Mutating a nanobody against a Kordiimonas cysteine hydrolase family protein

The starting design is this nanobody: QVQLQESGGGLVQPGGSLRLSCAASGTTISENNMGWYRQAPGKERELVASILIDGFTVYAESVEGRFTISRDNVKNTLYLQMNSLKPEDTAMYYCRDARYNSWGQGTQVTVSS

Its target is a cysteine hydrolase family protein from Kordiimonas: MEIALLIIDVQKAMDHPKWGERNNPGAEEVMKRMLDRARSENWPVFHIQDCSSDPSSPYRAGQPLHDFKDEVKPTGGETIIQKTTGNAFYETELDTVLKAKQISKLVVMGVHTQHCVRATVEAAIENGYETSVLADAVVATAMNGMSADNVQEQILTKFEEMNVKINYLSDFII

Nothing here is measured; every structure and outcome is predicted. Numbering runs sequentially along each chain, without an antibody scheme, and residues belong to the binder unless assigned to the target.

In CDR1, Asn33 hydrogen bonds to target Ile80 and Gln82. CDR2 lies against target Ile80 and the helical target residues Glu93, Thr96 and Val97, while CDR3 reaches target Ser53, Ala61, Gln82 and Thr84. Framework Tyr37 and Arg45 join Arg96 in holding target Glu91. Each variant is made from the working design, the best so far.

Q: Arg99 in CDR3 rests against target Ala61 and Gln82, and its backbone hydrogen bonds to the latter. Does Arg99Ile leave the target bound more firmly?

A: No, just as firmly, by prediction. Isoleucine loses the backbone bond but adds contact with target Cys51 and His66, perhaps an even trade. Arg99 stays.

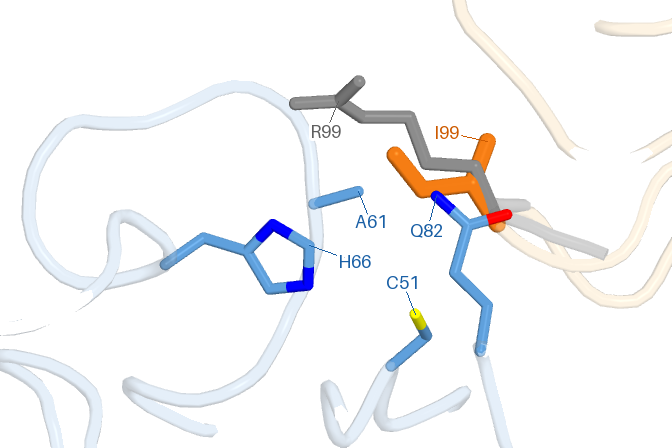
Arg99Ile, with the old side chain gray, the new one orange, and target Cys51, Ala61, His66 and Gln82 blue. Here and below, any dashes link polar atoms that lie close in one sampled model; the text follows the consensus of the predictions, so the two can differ.

Q: Glu31 and Asn32 in CDR1 only graze target Gln82, which Arg99 also contacts. Which binds more strongly, the working design or a variant with Glu31Asp, Asn32Ile and Arg99Pro?

A: The working design is predicted to bind more strongly, and stays. Asp31 makes no lasting contact and Ile32 remains peripheral. Pro99 meets target Cys51 and Gln82 without the backbone bond, and Asn101 loses its hydrogen bond to target Ser53. Proline's rigid backbone may distort CDR3, though its effect is not isolated.

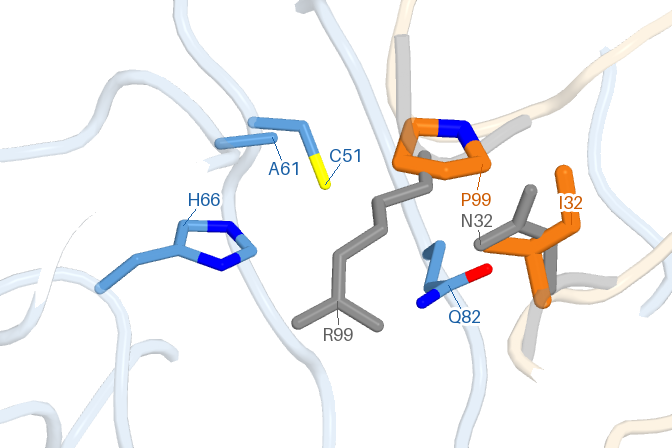
Arg99Pro and Asn32Ile with target Cys51, Ala61, His66 and Gln82.

Q: In CDR2, Leu52 sits against target Glu93 and Ile53 against target Ile80. What is the expected outcome of Leu52Ser with Ile53Met?

A: Probably greatly diminished binding, so neither is kept. Ser52 loses touch with the target, Met53 merely brushes target Gln82, and Ser50 and Val58 come away from target Glu93. New contacts from Asn33 and Leu47 apparently cannot replace this CDR2 packing.

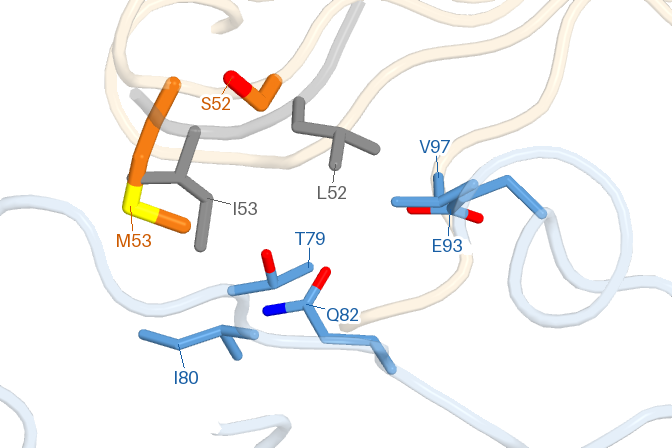
Leu52Ser and Ile53Met with target Ile80, Gln82 and Glu93.

Q: Asp54 in CDR2 hardly reaches target Glu78. After Asp54Asn, how well does the nanobody bind?

A: Probably better than before. Asn54 hydrogen bonds to the backbone of target Glu78. The neutral amide can donate a bond that aspartate cannot, and it may also relieve repulsion between two acids. Asn54 enters the working design.

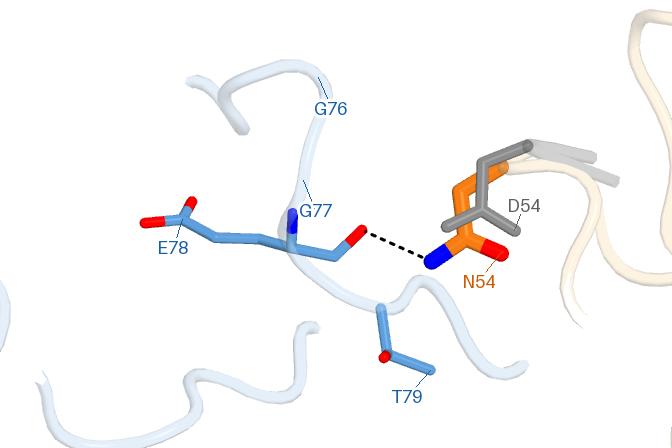
Asp54Asn with target Gly76, Gly77, Glu78 and Thr79.

Q: Asn54 bonds to target Glu78, Ala98 skims target Cys51, Gln82 and Thr84, and Arg99 now touches target Ala61 and bonds to target His66 and Gln82. Do Asn54Asp, Ala98Ser and Arg99Tyr together enhance affinity?

A: No, predicted affinity is comparable, and none is kept. Ser98 meets target Gln82, while Tyr99 lies against target Gln49, Ala61, His66 and Gln82 and adds a bond to the backbone of target Gly62. These gains plausibly offset the bond lost with Asn54.

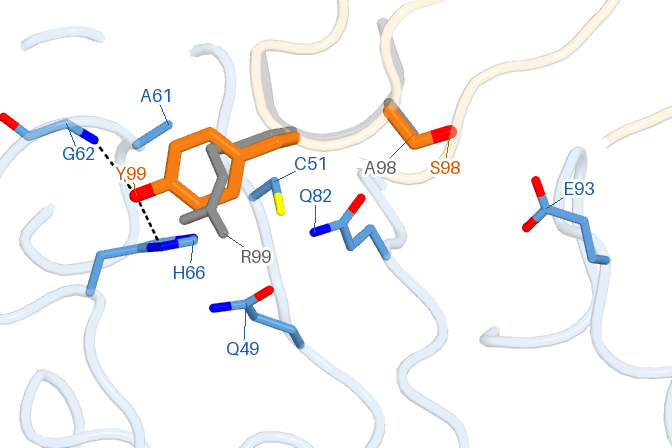
Arg99Tyr and Ala98Ser with target Gln49, Ala61, Gly62, His66 and Gln82.

Q: Glu31 grazes target Gln82, Val58 contacts target Glu93 and Thr96, and Asn101 bonds to target Ser53 and touches target Thr84. Do Glu31Asn, Val58Pro and Asn101Thr leave the target bound more firmly?

A: No, the modelled hold is just as firm, so the working design stands. Pro58 keeps valine's contacts and adds target Val97, while Asn31 has no stable partner. Thr101 drops the bond to target Ser53 and Arg99 loses its backbone bond, losses that extra packing may balance.

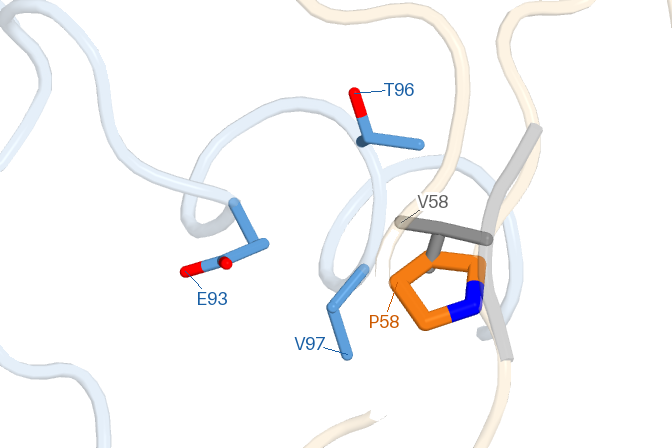
Val58Pro with target Glu93, Thr96 and Val97.

Q: Asn32 brushes target Gln82, Leu52 meets target Glu93, and Tyr100 covers target Ala61 and Gly62. How does a variant with Asn32Asp, Leu52Phe and Tyr100Lys rank against the working design?

A: They look equivalent in the prediction, and nothing carries forward. Phe52 spreads across target Thr79, Ile81, Glu93 and Val97, but Ile53, Asn54 and Phe56 each lose an earlier contact, with Asn54 bonding to target Gly76 instead. Asp32 and Lys100 make no lasting contact. The larger ring seems to gain at its neighbors' expense.

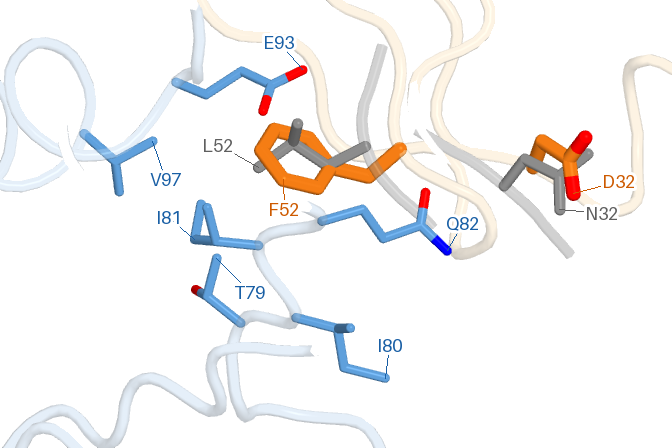
Leu52Phe and Asn32Asp with target Thr79, Ile81, Gln82, Glu93 and Val97.

Q: Leu52 and Ile53 rest on target Glu93 and Ile80, respectively. What is expected of Leu52Val with Ile53Trp?

A: Probably much weaker binding, and both are dropped. No reliable bound arrangement emerges, so contacts cannot explain the result. Valine may be too short or tryptophan too bulky.

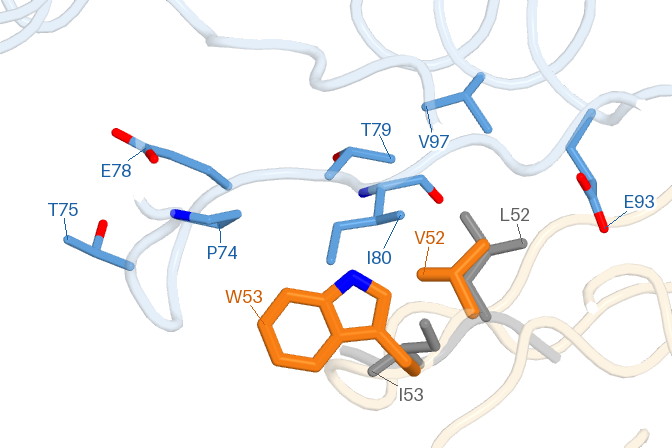
Leu52Val and Ile53Trp with target Glu78, Ile80, Glu93 and Val97.

Q: Arg99 contacts target Ala61 and hydrogen bonds to target His66 and Gln82. After Arg99Tyr alone, how well does the nanobody bind?

A: Probably about as well as before, so Arg99 remains. Tyrosine preserves those interactions, adds packing against target Gln82 and bonds to the backbone of target Gly62. The richer contacts seem insufficient by themselves.

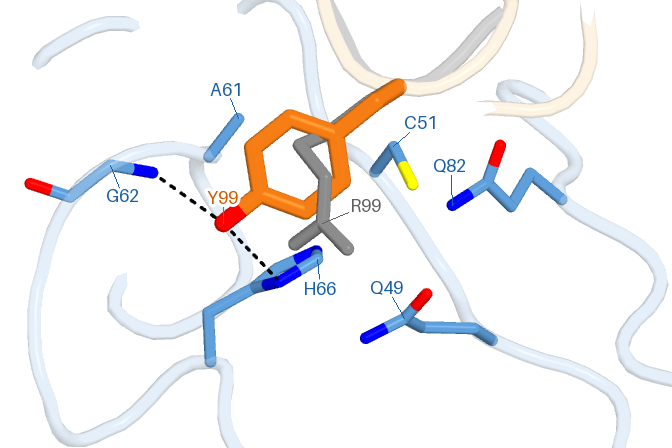
Arg99Tyr with target Ala61, Gly62, His66 and Gln82.

Q: Leu52 and Val58 both touch target Glu93, and Val58 also meets target Thr96. Does Leu52Lys with Val58Thr enhance affinity?

A: No, predicted affinity is sharply diminished, and neither is retained. The nanobody cannot be placed on the target with confidence. Lysine might seem a natural partner for glutamate, but both mutations add polarity where nonpolar packing may matter more.

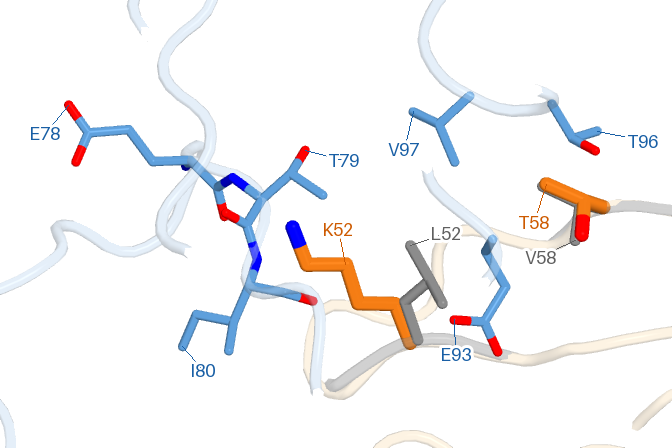
Leu52Lys and Val58Thr, laid onto the working design's pose, with target Glu93, Thr96 and Val97.

Q: Ala98 lightly touches target Cys51, Gln82 and Thr84, while Asn101 engages target Ser53 and Thr84. Do Ala98Leu and Asn101Lys leave the target bound more firmly?

A: No, far less firmly by prediction, so both are discarded. Leu98 contacts target Thr92, and Lys101 lacks the bond to target Ser53. Arg99 loses its backbone bond, and Arg96 trades its bond to the backbone of target Glu91 for a salt bridge. The added bulk may be displacing CDR3.

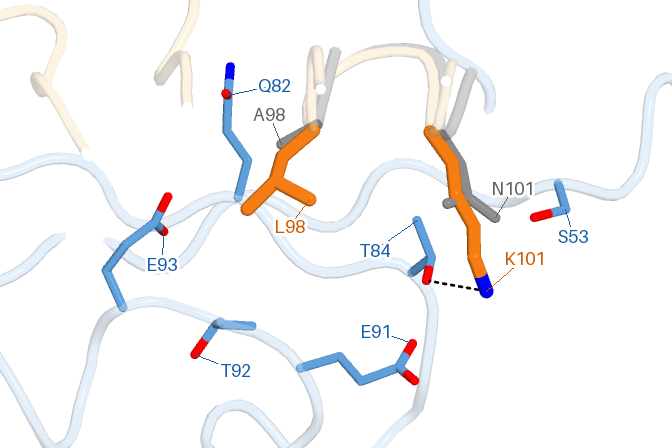
Ala98Leu and Asn101Lys with target Ser53, Thr84, Glu91 and Thr92.

Q: Ile53 lies on target Ile80, Ala98 skims target Cys51, Gln82 and Thr84, and Arg99 engages target Ala61, His66 and Gln82. Which binds more strongly, the working design or a variant with Ile53Thr, Ala98Ser and Arg99Tyr?

A: The variant is predicted to be stronger and becomes the working design. Thr53 and Ser98 touch the target only lightly, Tyr99 again bonds to target Gly62 and His66 and reaches target Gln49, and Asn33 gains packing against target Gln82. Since tyrosine alone makes little difference, the gain presumably needs Thr53, Ser98 or both, perhaps acting with it.

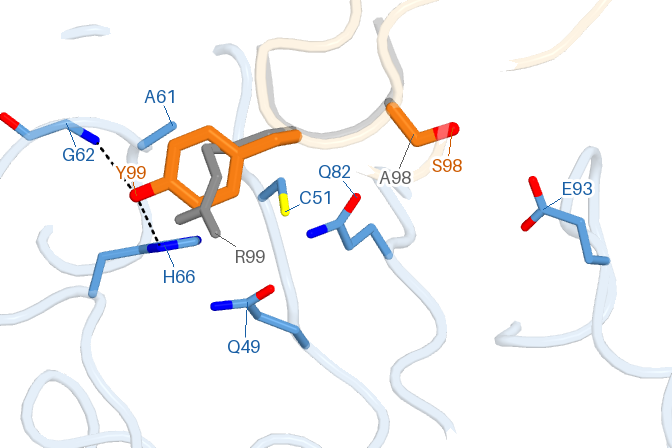
Arg99Tyr and Ala98Ser with target Gln49, Cys51, Gly62, His66, Gln82 and Glu93.

Q: Phe56 in CDR2 leans on target Val97 and Ala100, and the binder's Tyr100 on target Ala61. What is the expected outcome of Phe56Met with Tyr100Phe?

A: Probably improved binding, and both carry forward. Met56 contacts target Val97 and Phe100 contacts target Ala61, so no new partner explains the gain. Flexible methionine may fit the helix more comfortably than a rigid ring.

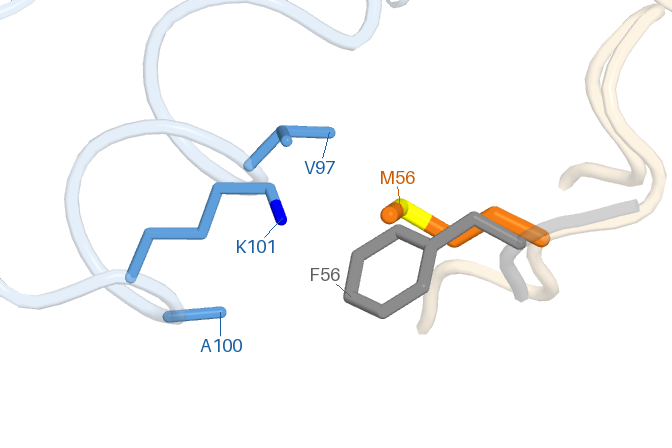
Phe56Met with target Val97, Ala100 and Lys101.

Q: Phe100 rests on target Ala61. After the reversal Phe100Tyr, how well does the nanobody bind?

A: Probably about as well as before. Either ring makes the same contact, suggesting that the hydroxyl matters little and that Met56 supplies most of the preceding gain. Phe100 stays.

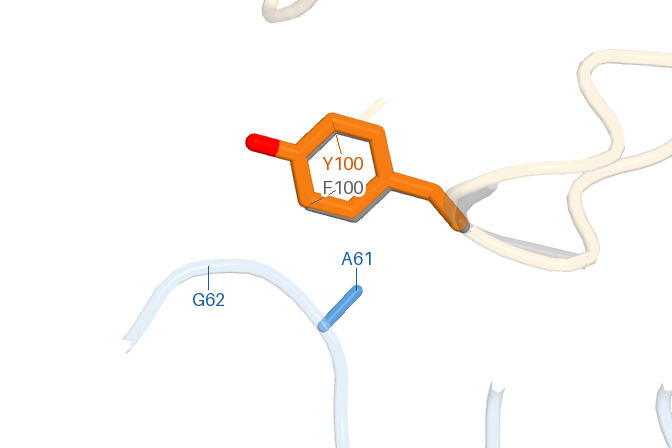
Phe100Tyr with target Ala61 and Gly62.

Q: Tyr99 nestles against target Ala61, His66 and Gln82, its hydroxyl bonding to target Gly62 and His66. Does Tyr99Phe enhance affinity?

A: No, computed affinity is comparable, and Tyr99 stays. Phenylalanine keeps the packing and the backbone bond to target Gln82. The lost hydroxyl bonds apparently add little, perhaps because they only replace bonds to water.

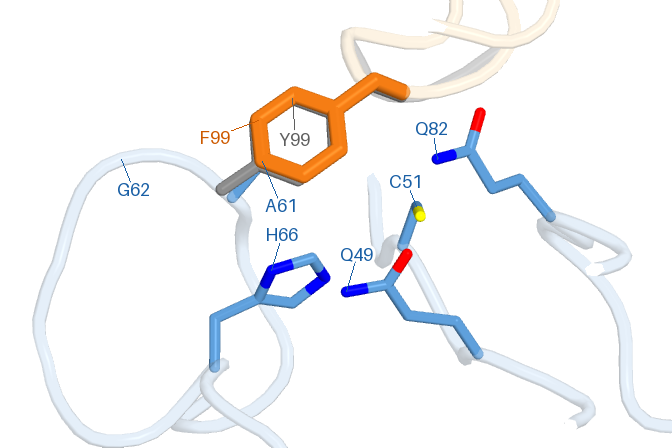
Tyr99Phe with target Ala61, Gly62, His66 and Gln82.

Q: Ser98 grazes target Cys51, Gln82 and Glu93, and Asn101 still engages target Ser53 and Thr84. Do Ser98Phe and Asn101His leave the target bound more firmly?

A: No, the predicted hold is far weaker, and neither is kept. Phe98 presses on target Glu93, and His101 loses the bond to target Ser53. The Thr101 variant tolerates that same loss, so bulk at position 98, 101 or both is the likelier cause.

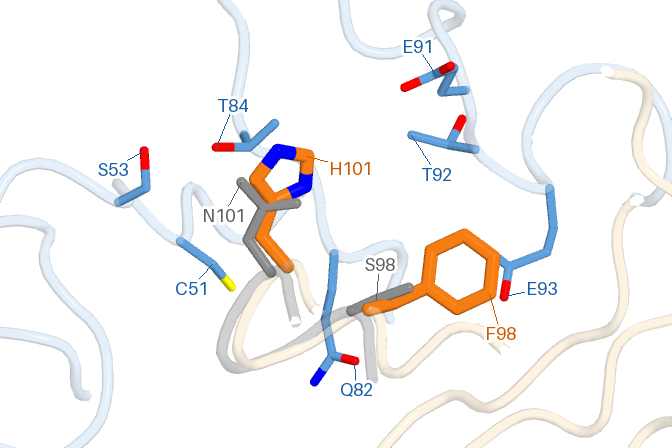
Ser98Phe and Asn101His with target Ser53, Gln82, Thr84 and Glu93.

The best design overall carries Ile53Thr, Asp54Asn, Phe56Met, Ala98Ser, Arg99Tyr and Tyr100Phe, and is predicted to bind far better than the start: QVQLQESGGGLVQPGGSLRLSCAASGTTISENNMGWYRQAPGKERELVASILTNGMTVYAESVEGRFTISRDNVKNTLYLQMNSLKPEDTAMYYCRDSYFNSWGQGTQVTVSS

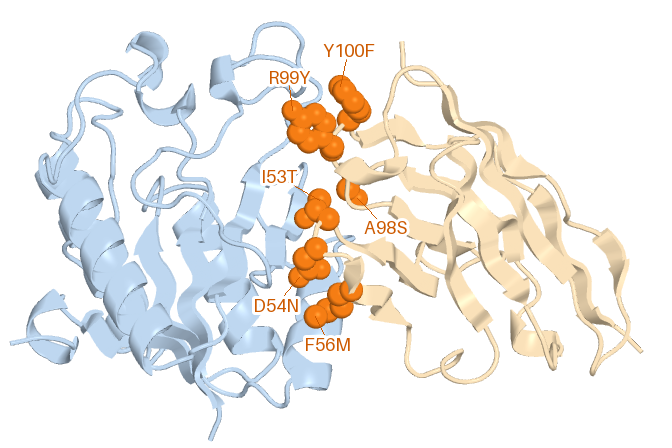
The final complex, with the target pale blue, the binder pale orange and side chains that differ from the start as orange spheres.

The predictions favor a binder that covers target Glu93, Thr96 and Val97 with largely nonpolar side chains, including Leu52, Met56 and Val58. They prefer neutral asparagine to aspartate at 54, facing the backbone of target Glu78. In CDR3 they favor small Ser98 beside an aromatic ring at 99, in company with CDR2's Thr53, and either tyrosine or phenylalanine serves at 99 and 100. Asn33, Tyr37, Arg45, Ser50 and Arg96 supply polar contacts to target Ile80, Gln82, Glu91 and Glu93, though no variant tests them.

The predictions disfavor serine, valine or lysine at 52, bulky residues at 98 and 101 together, and proline at 99. Each appears only alongside other mutations, so these cautions apply most securely to the combinations tried.